# Substitutions in an antibody Fv against proteasome assembly chaperone 3

Target, proteasome assembly chaperone 3 from Metschnikowiaceae: MNANDKLQAQKQTCTISASFGSDNIDFHSISFTDKLILNIMVNGAMDASFDIPLLTLSTINRSIQQEDSLGPEPVVLMGDPNNLKAQLIASQVGKVVSQLREPRNVILSISSRWFGKADGIAEGDFEKLMFVLQNVKTLLD

Starting antibody Fv: VH: QVQLVQSGAEVKKPGASVKVSCKASGYISKFDSIHWVRQAPGQGLEWMGYILPGNGLTKYNEKFKGKATMTSDTSASTAYMELSSLRSDDTAVYYCARFNYLSGLPMAYWGQGTTVTVSS VL: DIVMTQSPSTLSASVGDRVTITCKASQSIIIFLAWYQQKPGKAPKLLISDGSTLRSGVPSRFSGSGSGTEFTLTISSLQPDDFATYFCQQQFSLPFTFGQGTKLEIK

The predicted pose of the binder on its target:
């Protein structure tokens, strides 16, 4: 199998940019057969990264029908492991990706500081989350 | 197990105000929001808005701005919704519902409803 | 505002039937749709969240599917307890609008 016939190991890079108020948000993906790298930069910065094991989670969800927990549970790779808000954001991104793509592991990087303090929901957090999810959908469609 | 207990039914005259309470069992976390939903007699459900009891942050459906005021008392684990300048078309059942952000099950827990009747 | 349109408005069916209720959004809500069951005089009960996630304690005969703008609630074999009114709600964009409801009646 030559380079033009390697359909099993494809790489596709996509980038979109959007503004949220005065902030510039860049969405960048690199698609592989078995993983997706997804970067969400705010004014060029990221400060947290997660491994979201959607391949494994999707198999478990099909088998067990777990309702209560129950977006994918991210593993913190970089940043504060006690930042529950950032982990929730990562889980919501994972849910959206799982509806748009075949199951695969996602390496997600974000700016957790853009969502304010880790200790609860701040003014504008819902709007910021929905903005992120809409642009992730646009990016991956 | 979370339960939401609302205040009892109210009968009011046009022009009056009413304040409905919604008390959550146990602790309301920083990720919880309390949503208010109305159902006029024989009608569907209308989302009115939410409050984050932890910091008092609110969002209102435009239709209910100026009519509804949402507040909370974090120490009492209670959210409130006040309806002002009542009219007969404000007659409805008003529900509170808890959004559990960590479980990903928004509006999984509902209060029993508070019937507000506005009549002369 | 995102308009949620349910069909049908009324559905007559018998115990044992398979029934399907459809909810269409006026724009994409990705996966962020909930299904509720409401019986007279009672608060709505959450059945399904995020389009397809079944609430604990809800019978497995209930299922949800769809994404984007079209979502479906299915009851695979109707039971007497299932005669109620069903609502969808989008939870993607404020205001979090509901469909107008589908009344499921005994034939």
């Amino acid at each position: 199998m030559n380079a033009n016939d390697k359909l099993q190991a494809q790489k596709q890079t996509c980038t979109i940019s959007a503004s949220f108020g005065s902030d510039n948000i860049d969405f960048h993906s690199i698609s592989f057969t078995d993983k997706l790298i997804l970067n969400i930069m705010v004014n060029g910065a990221m400060d947290a990264s997660f491994d979201i094991p959607l391949l494994t989670l999707s198999t478990i969800n099909r088998s067990i029908q777990q309702e209560d927990s129950l977006g994918p549970e991210p593993v913190v790779l970089m940043g504060d492991p006690n930042n529950l808000k950032a982990q929730l954001i990562a889980s919501q991104v994972g849910k959206v990706v799982s509806q748009l793509r075949e199951p695969r592991n996602v390496i997600l990087s974000i700016s957790s500081r853009w969502f304010g303090k880790a200790d609860g929901i701040a003014e504008g957090d819902f709007e910021k989350l929905m903005f992120v999810l809409q642009n992730v959908k646009t990016l991956l469609d | 197990q979370v339960q939401l207990v609302q205040s009892g039914a109210e009968v009011k005259k046009p022009g009056a105000s009413v304040k409905v309470s919604c008390k959550a069992s146990g602790y309301i976390s920083k990720f919880d929001s309390i949503h208010w939903v109305r159902q006029a007699p024989g009608q569907g459900l209308e989302w009115m808005g939410y409050i984050l009891p932890g910091n008092g942050l609110t969002k209102y459906n435009e239709k209910f701005k100026g009519k509804a005021t949402m507040t909370s008392d974090t120490s009492a684990s209670t959210a409130y919704m006040e309806l002002s300048s009542l009219r007969s078309d404000d007659t409805a059942v008003y529900y509170c519902a808890r959004f559990n952000y960590l479980s990903g099950l928004p509006m999984a827990y509902w209060g029993q409803g508070t019937t507000v009747t506005v009549s002369s | 505002d995102i308009v949620m349109t349910q069909s049908p408005s009324t559905l007559s069916a018998s115990v044992g039937d398979r029934v399907t209720i459809t909810c269409k959004a006026s724009q994409s809500i990705i996966i962020f749709l909930a299904w509720y069951q409401q019986k007279p005089g009672k608060a709505p009960k959450l059945l399904i969240s995020d389009g397809s996630t079944l609430r604990s304690g809800v019978p497995s005969r209930f299922s949800g599917s769809g994404s984007g703008t079209e979502f479906t609630l299915t009851i695979s074999s109707l039971q007497p307890d299932d005669f109620a009114t069903y609502f969808c709600q989008q939870q993607f964009s404020l205001p979090f609008t509901f469909g107008q409801g589908t009344k499921l009646e005994i034939k």

The target site combines helices and loops. The helices offer hydrophobic side chains, including L84, L88, V96, F126, M130 and L133, alongside Q92 and the positively charged K95. One loop carries E67, D68 and L70, while another presents I121 between the acidic D119 and E123.

Binder residues are marked heavy or light, and numbering is sequential along each chain. Each step is compared with the parent sequence, the best design up to that point. All structures and binding outcomes are computed predictions, not measurements.

## Step 1

Problem: Heavy S103, in CDR-H3, only grazes target S69 and L70. Is heavy S103D an upgrade?

Solution: No, it is a predicted downgrade, and the parent sequence stays. The aspartate rests against target L70, where placing a charge beside a hydrophobic side chain may cost more than the contact returns.

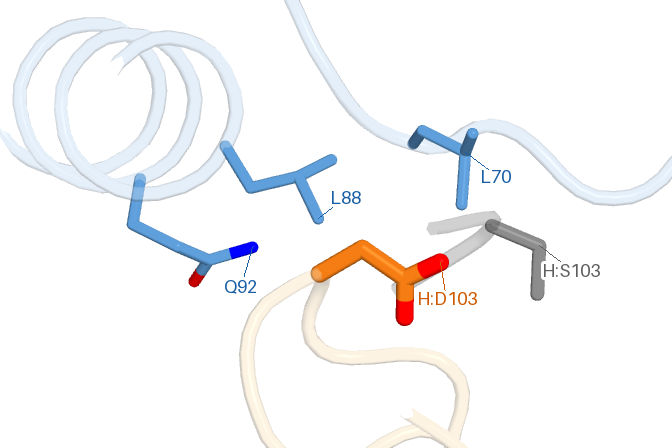
Heavy S103D near target L70, L88 and Q92, with the old side chain gray, the new one orange and target residues blue. The close-ups each come from a single predicted structure, whose polar contacts are dashed; the text counts only contacts that most of the models share.

## Step 2

Problem: Light D50, in CDR-L2, forms a salt bridge with target K95. Would light D50T help or hurt the interaction?

Solution: It is predicted to hurt badly, so aspartate stays. No reliable bound structure emerges. Neutral threonine cannot balance the lysine's charge, which suggests that the salt bridge is an anchor.

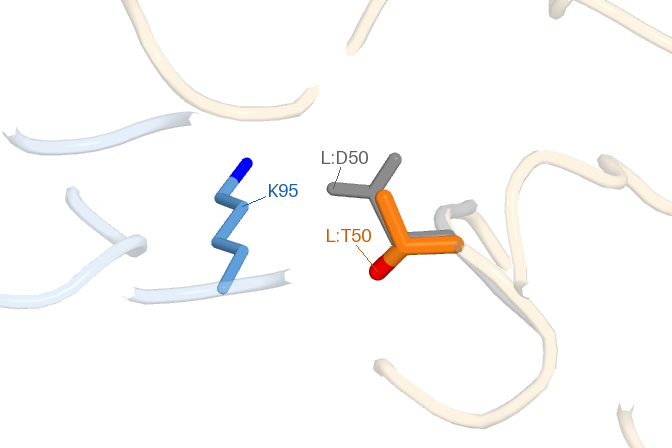
Light D50T beside target K95.

## Step 3

Problem: Heavy F31, in CDR-H1, lies against target L84, K85, G120 and I121. Does heavy F31L damage the interface?

Solution: No, predicted binding holds, though without a gain the substitution is not kept. Leucine contacts target L84, L88 and I121, while heavy L102 picks up target K85. A smaller hydrophobic residue apparently covers this patch adequately here.

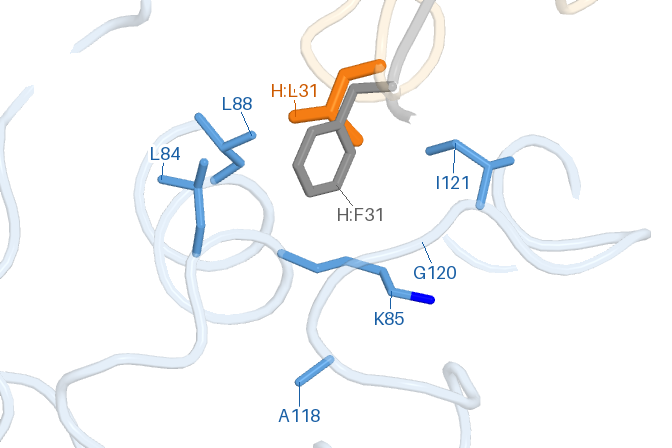
Heavy F31L among target L84, K85, L88, G120 and I121.

## Step 4

Problem: Heavy N55, in CDR-H2, hydrogen-bonds to the backbone of target I121. Light T53, in CDR-L2, has no lasting target contact. Do heavy N55F and light T53F together do anything to binding?

Solution: Yes, they greatly weaken predicted binding and are dropped. The variant cannot be placed with confidence. Phenylalanine cannot make the asparagine's hydrogen bond, a plausible cause, although added bulk at light 53 could also contribute.

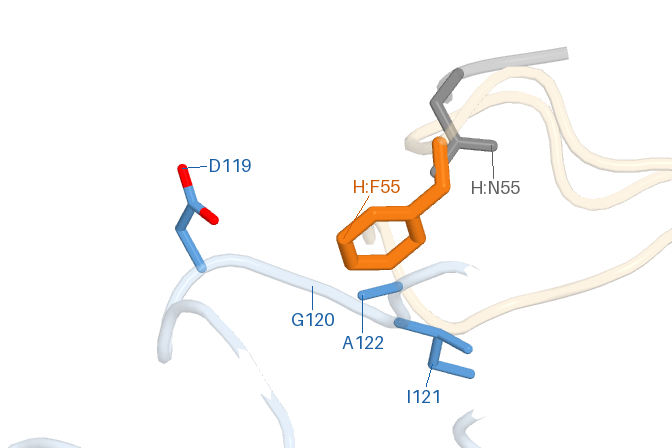
Heavy N55F beside target D119, G120, I121 and A122.

## Step 5

Problem: Light D50 pairs with target K95 in the parent sequence. Is light D50R an upgrade?

Solution: No, it is a large predicted downgrade and is discarded. There is no dependable model of the complex. Arginine would put a positive charge near the lysine, and together with the threonine result this points to a need for the negative charge.

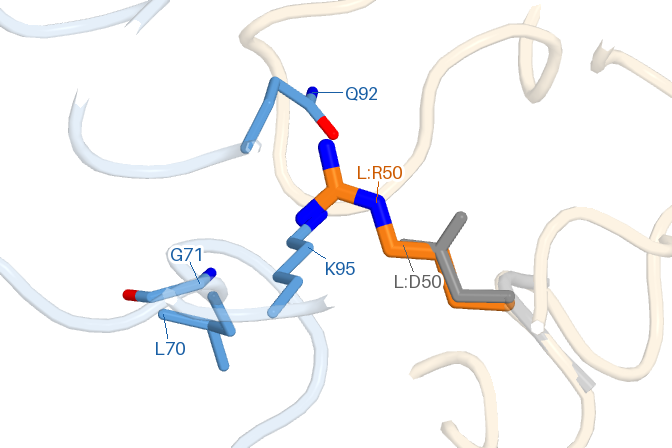
Light D50R near target L70, G71, Q92 and K95.

## Step 6

Problem: Heavy Y101, in CDR-H3, contacts target I121 and F126. Light I31, in CDR-L1, contacts target K95 and Q99. Would heavy Y101F with light I31F help or hurt?

Solution: The pair is predicted to help, and both enter the parent sequence. Heavy F101 keeps its contacts and adds a backbone hydrogen bond to target Q92. Light F31 meets target Q99 and takes over target V96 from light F32. Shedding a hydroxyl and adding a ring may each suit these hydrophobic surfaces, but neither can be credited alone.

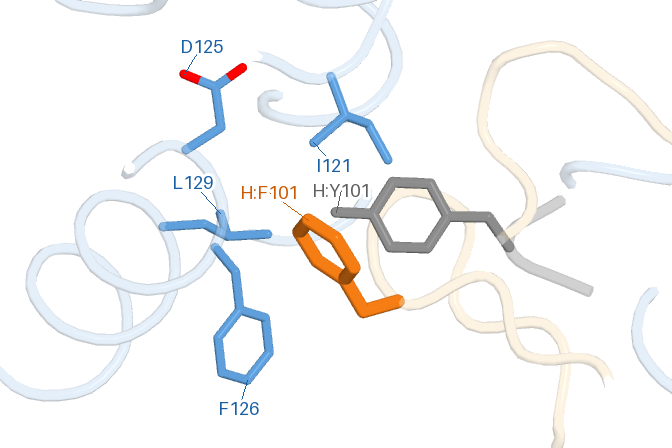
Heavy Y101F among target I121, D125, F126 and L129.

## Step 7

Problem: In CDR-H1, heavy Y27 brushes target D68, while heavy F31 now covers target L84, K85, L88, G120 and I121. Do heavy Y27P and heavy F31H damage the interface?

Solution: Yes, predicted binding suffers severely, and neither is kept. No convincing binding arrangement is found. Proline may distort the loop, or the more polar histidine may suit the hydrophobic patch poorly.

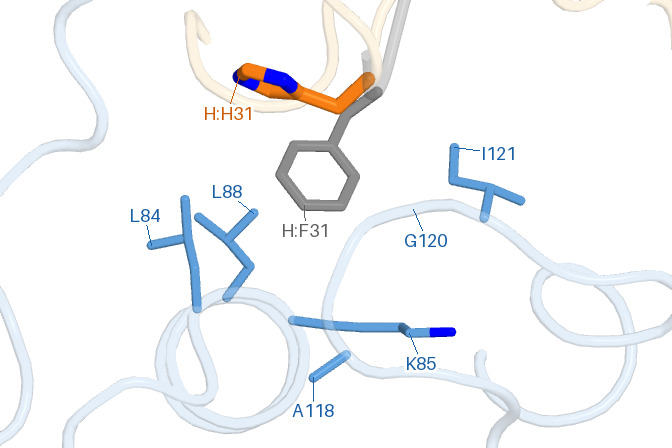
Heavy F31H among target L84, K85, L88, G120 and I121.

## Step 8

Problem: Heavy S103 lightly touches target L70, L88 and Q92, and light F31 sits against target V96 and Q99. Do heavy S103D and the reversion light F31I affect binding at all?

Solution: Yes, they sharply weaken predicted binding, so the parent sequence stands. The aspartate meets target L88, and light I31 returns to target K95 and Q99. Heavy F101 loses its hydrogen bond, although heavy K30 regains a salt bridge with target D119. Charge beside a leucine again seems unfavorable, and losing the light-chain ring may add to the cost.

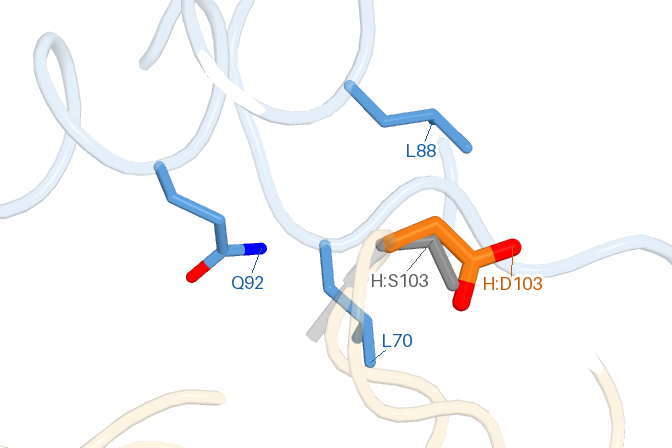
Heavy S103D near target L70, L88 and Q92.

## Step 9

Problem: Heavy F31 spans the patch around target L84 and I121, and heavy L52, in CDR-H2, also contacts I121. Is heavy F31L with heavy L52F an upgrade?

Solution: No, the pair is a predicted downgrade and is set aside. The binder shifts, leaving both new residues against target I121 alone. Heavy F101 loses target I121, and light F92 loses target M130. Since heavy F31L was neutral earlier, the cause may be heavy L52F, the combination or the changed parent sequence.

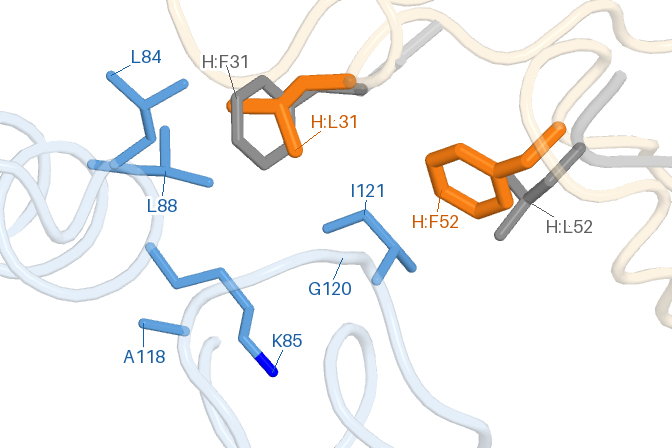
Heavy F31L and heavy L52F near target L84, K85, L88 and I121.

## Step 10

Problem: Heavy P106, in CDR-H3, makes no consistent target contact. Would heavy P106S help or hurt?

Solution: Neither, really, according to the prediction, so proline stays. Serine likewise finds no steady partner. Heavy K30 gains a salt bridge with target D119 while heavy F101 loses its hydrogen bond to target Q92, changes that may offset each other.

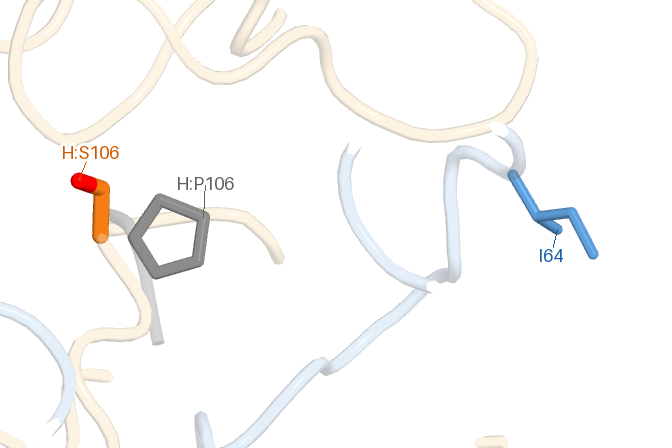
Heavy P106S with target I64.

## Step 11

Problem: Light S49, in the framework, has no stable target contact, and light S93, in CDR-L3, skims target F126. Do light S49N and light S93G damage the interface?

Solution: Yes, binding is expected to suffer greatly, and both serines stay. Neither new residue engages the target. Light S56 gains a hydrogen bond to target E67, but heavy K59 loses its salt bridge with target E123 and heavy F101 its hydrogen bond. The contacts do not readily explain so large a loss, and altered loop shape is only a possibility.

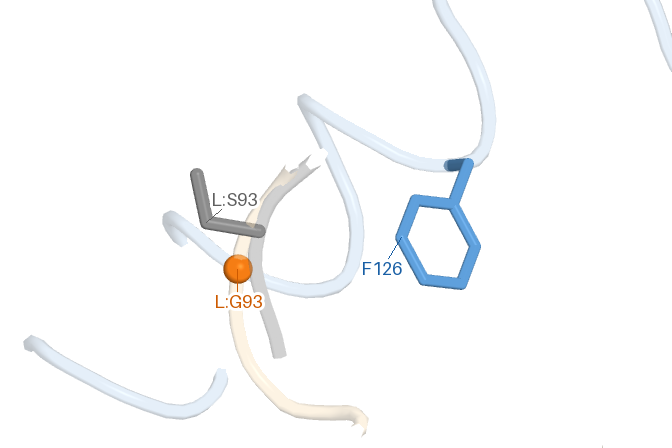
Light S93G beside target F126.

## Step 12

Problem: Heavy F101 contacts target I121 and F126 and makes a backbone hydrogen bond to Q92. Light F92, in CDR-L3, lies on target M130. Do heavy F101V and light F92L do anything to binding?

Solution: Yes, they weaken predicted binding and are not carried forward. The binder moves, with heavy V101 just reaching target V96 and L133, and light L92 making a backbone hydrogen bond to target Q134. Heavy F31 leaves target L84, K85 and G120. One or both rings probably help seat the binder.

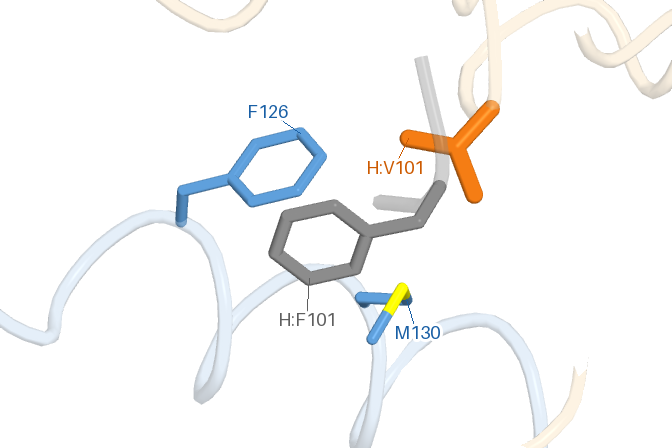
Heavy F101V near target F126 and M130.

## Step 13

Problem: Heavy L105, in CDR-H3, makes glancing contact with target S63, Q66, E67 and S69. Is heavy L105I an upgrade?

Solution: No, it is a large predicted downgrade, so leucine stays. Isoleucine settles against target D68, and heavy K59 loses its salt bridge with target E123. These small changes hardly account for the drop. Branching nearer the backbone may strain the loop.

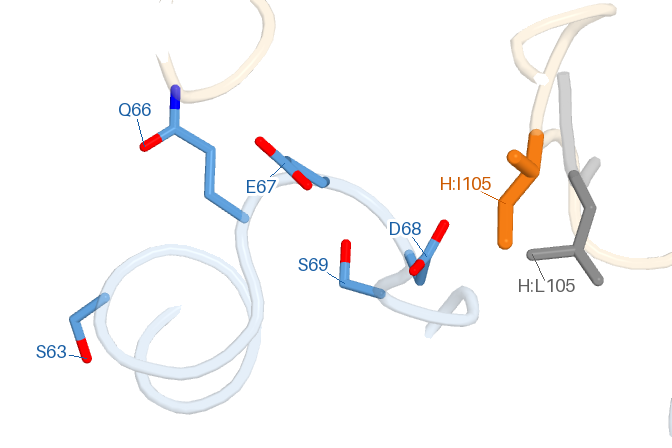
Heavy L105I beside target S63, Q66, E67, D68 and S69.

## Step 14

Problem: Heavy L52 rests against target I121. Would heavy L52Y help or hurt the interaction?

Solution: It is predicted to help and joins the parent sequence. Tyrosine still contacts target I121, while heavy K59 loses its salt bridge and heavy F101 its hydrogen bond, so the contacts do not explain the gain. A ring with a polar tip may suit this acidic loop. Phenylalanine offers no clean comparison, because it came with heavy F31L.

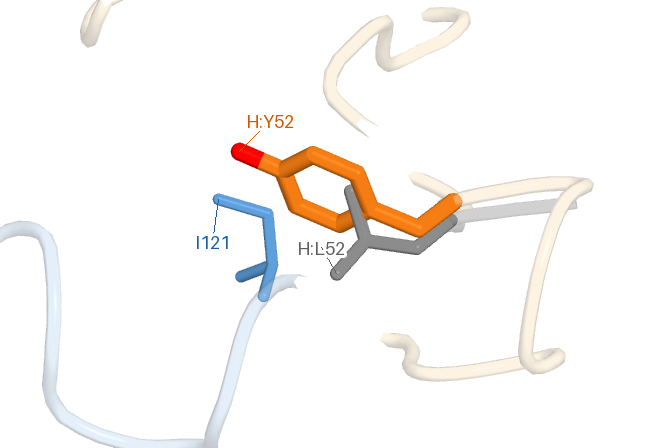
Heavy L52Y beside target I121.

## The final design

The best design carries heavy L52Y, heavy Y101F and light I31F. Its predicted binding is far better than that of the start, and its interface is modelled with confidence.

Final sequence: VH: QVQLVQSGAEVKKPGASVKVSCKASGYISKFDSIHWVRQAPGQGLEWMGYIYPGNGLTKYNEKFKGKATMTSDTSASTAYMELSSLRSDDTAVYYCARFNFLSGLPMAYWGQGTTVTVSS VL: DIVMTQSPSTLSASVGDRVTITCKASQSIIFFLAWYQQKPGKAPKLLISDGSTLRSGVPSRFSGSGSGTEFTLTISSLQPDDFATYFCQQQFSLPFTFGQGTKLEIK

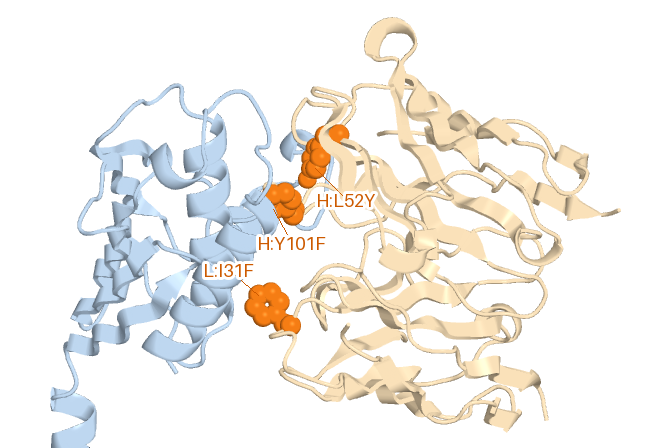
The final complex, with the target pale blue, the binder pale orange and side chains that differ from the start as orange spheres.

## What this target wants

The predictions favor aromatic side chains over the target's hydrophobic patches. Heavy F31, Y52 and F101 gather around target I121, with heavy F101 also reaching target F126 and L129. Light F31 covers target V96, and light F32 and F92 meet target M130. Of the retained substitutions, only heavy L52Y shows a benefit on its own. Leucine is tolerated at heavy 31 as a single change to the starting design.

Among polar contacts, the clearest preference is for the negative charge of light D50 opposite target K95. Heavy N55, bonded to the backbone of target I121, also seems worth keeping, though that evidence comes from a paired change.

The predictions disfavor threonine or arginine at light 50, aspartate at heavy 103 and isoleucine at heavy 105. They also disfavor shrinking heavy 101 and light 92 together, and the pairs heavy Y27P with F31H, heavy F31L with L52F, and light S49N with S93G. A residue with little direct target contact is not necessarily free to change.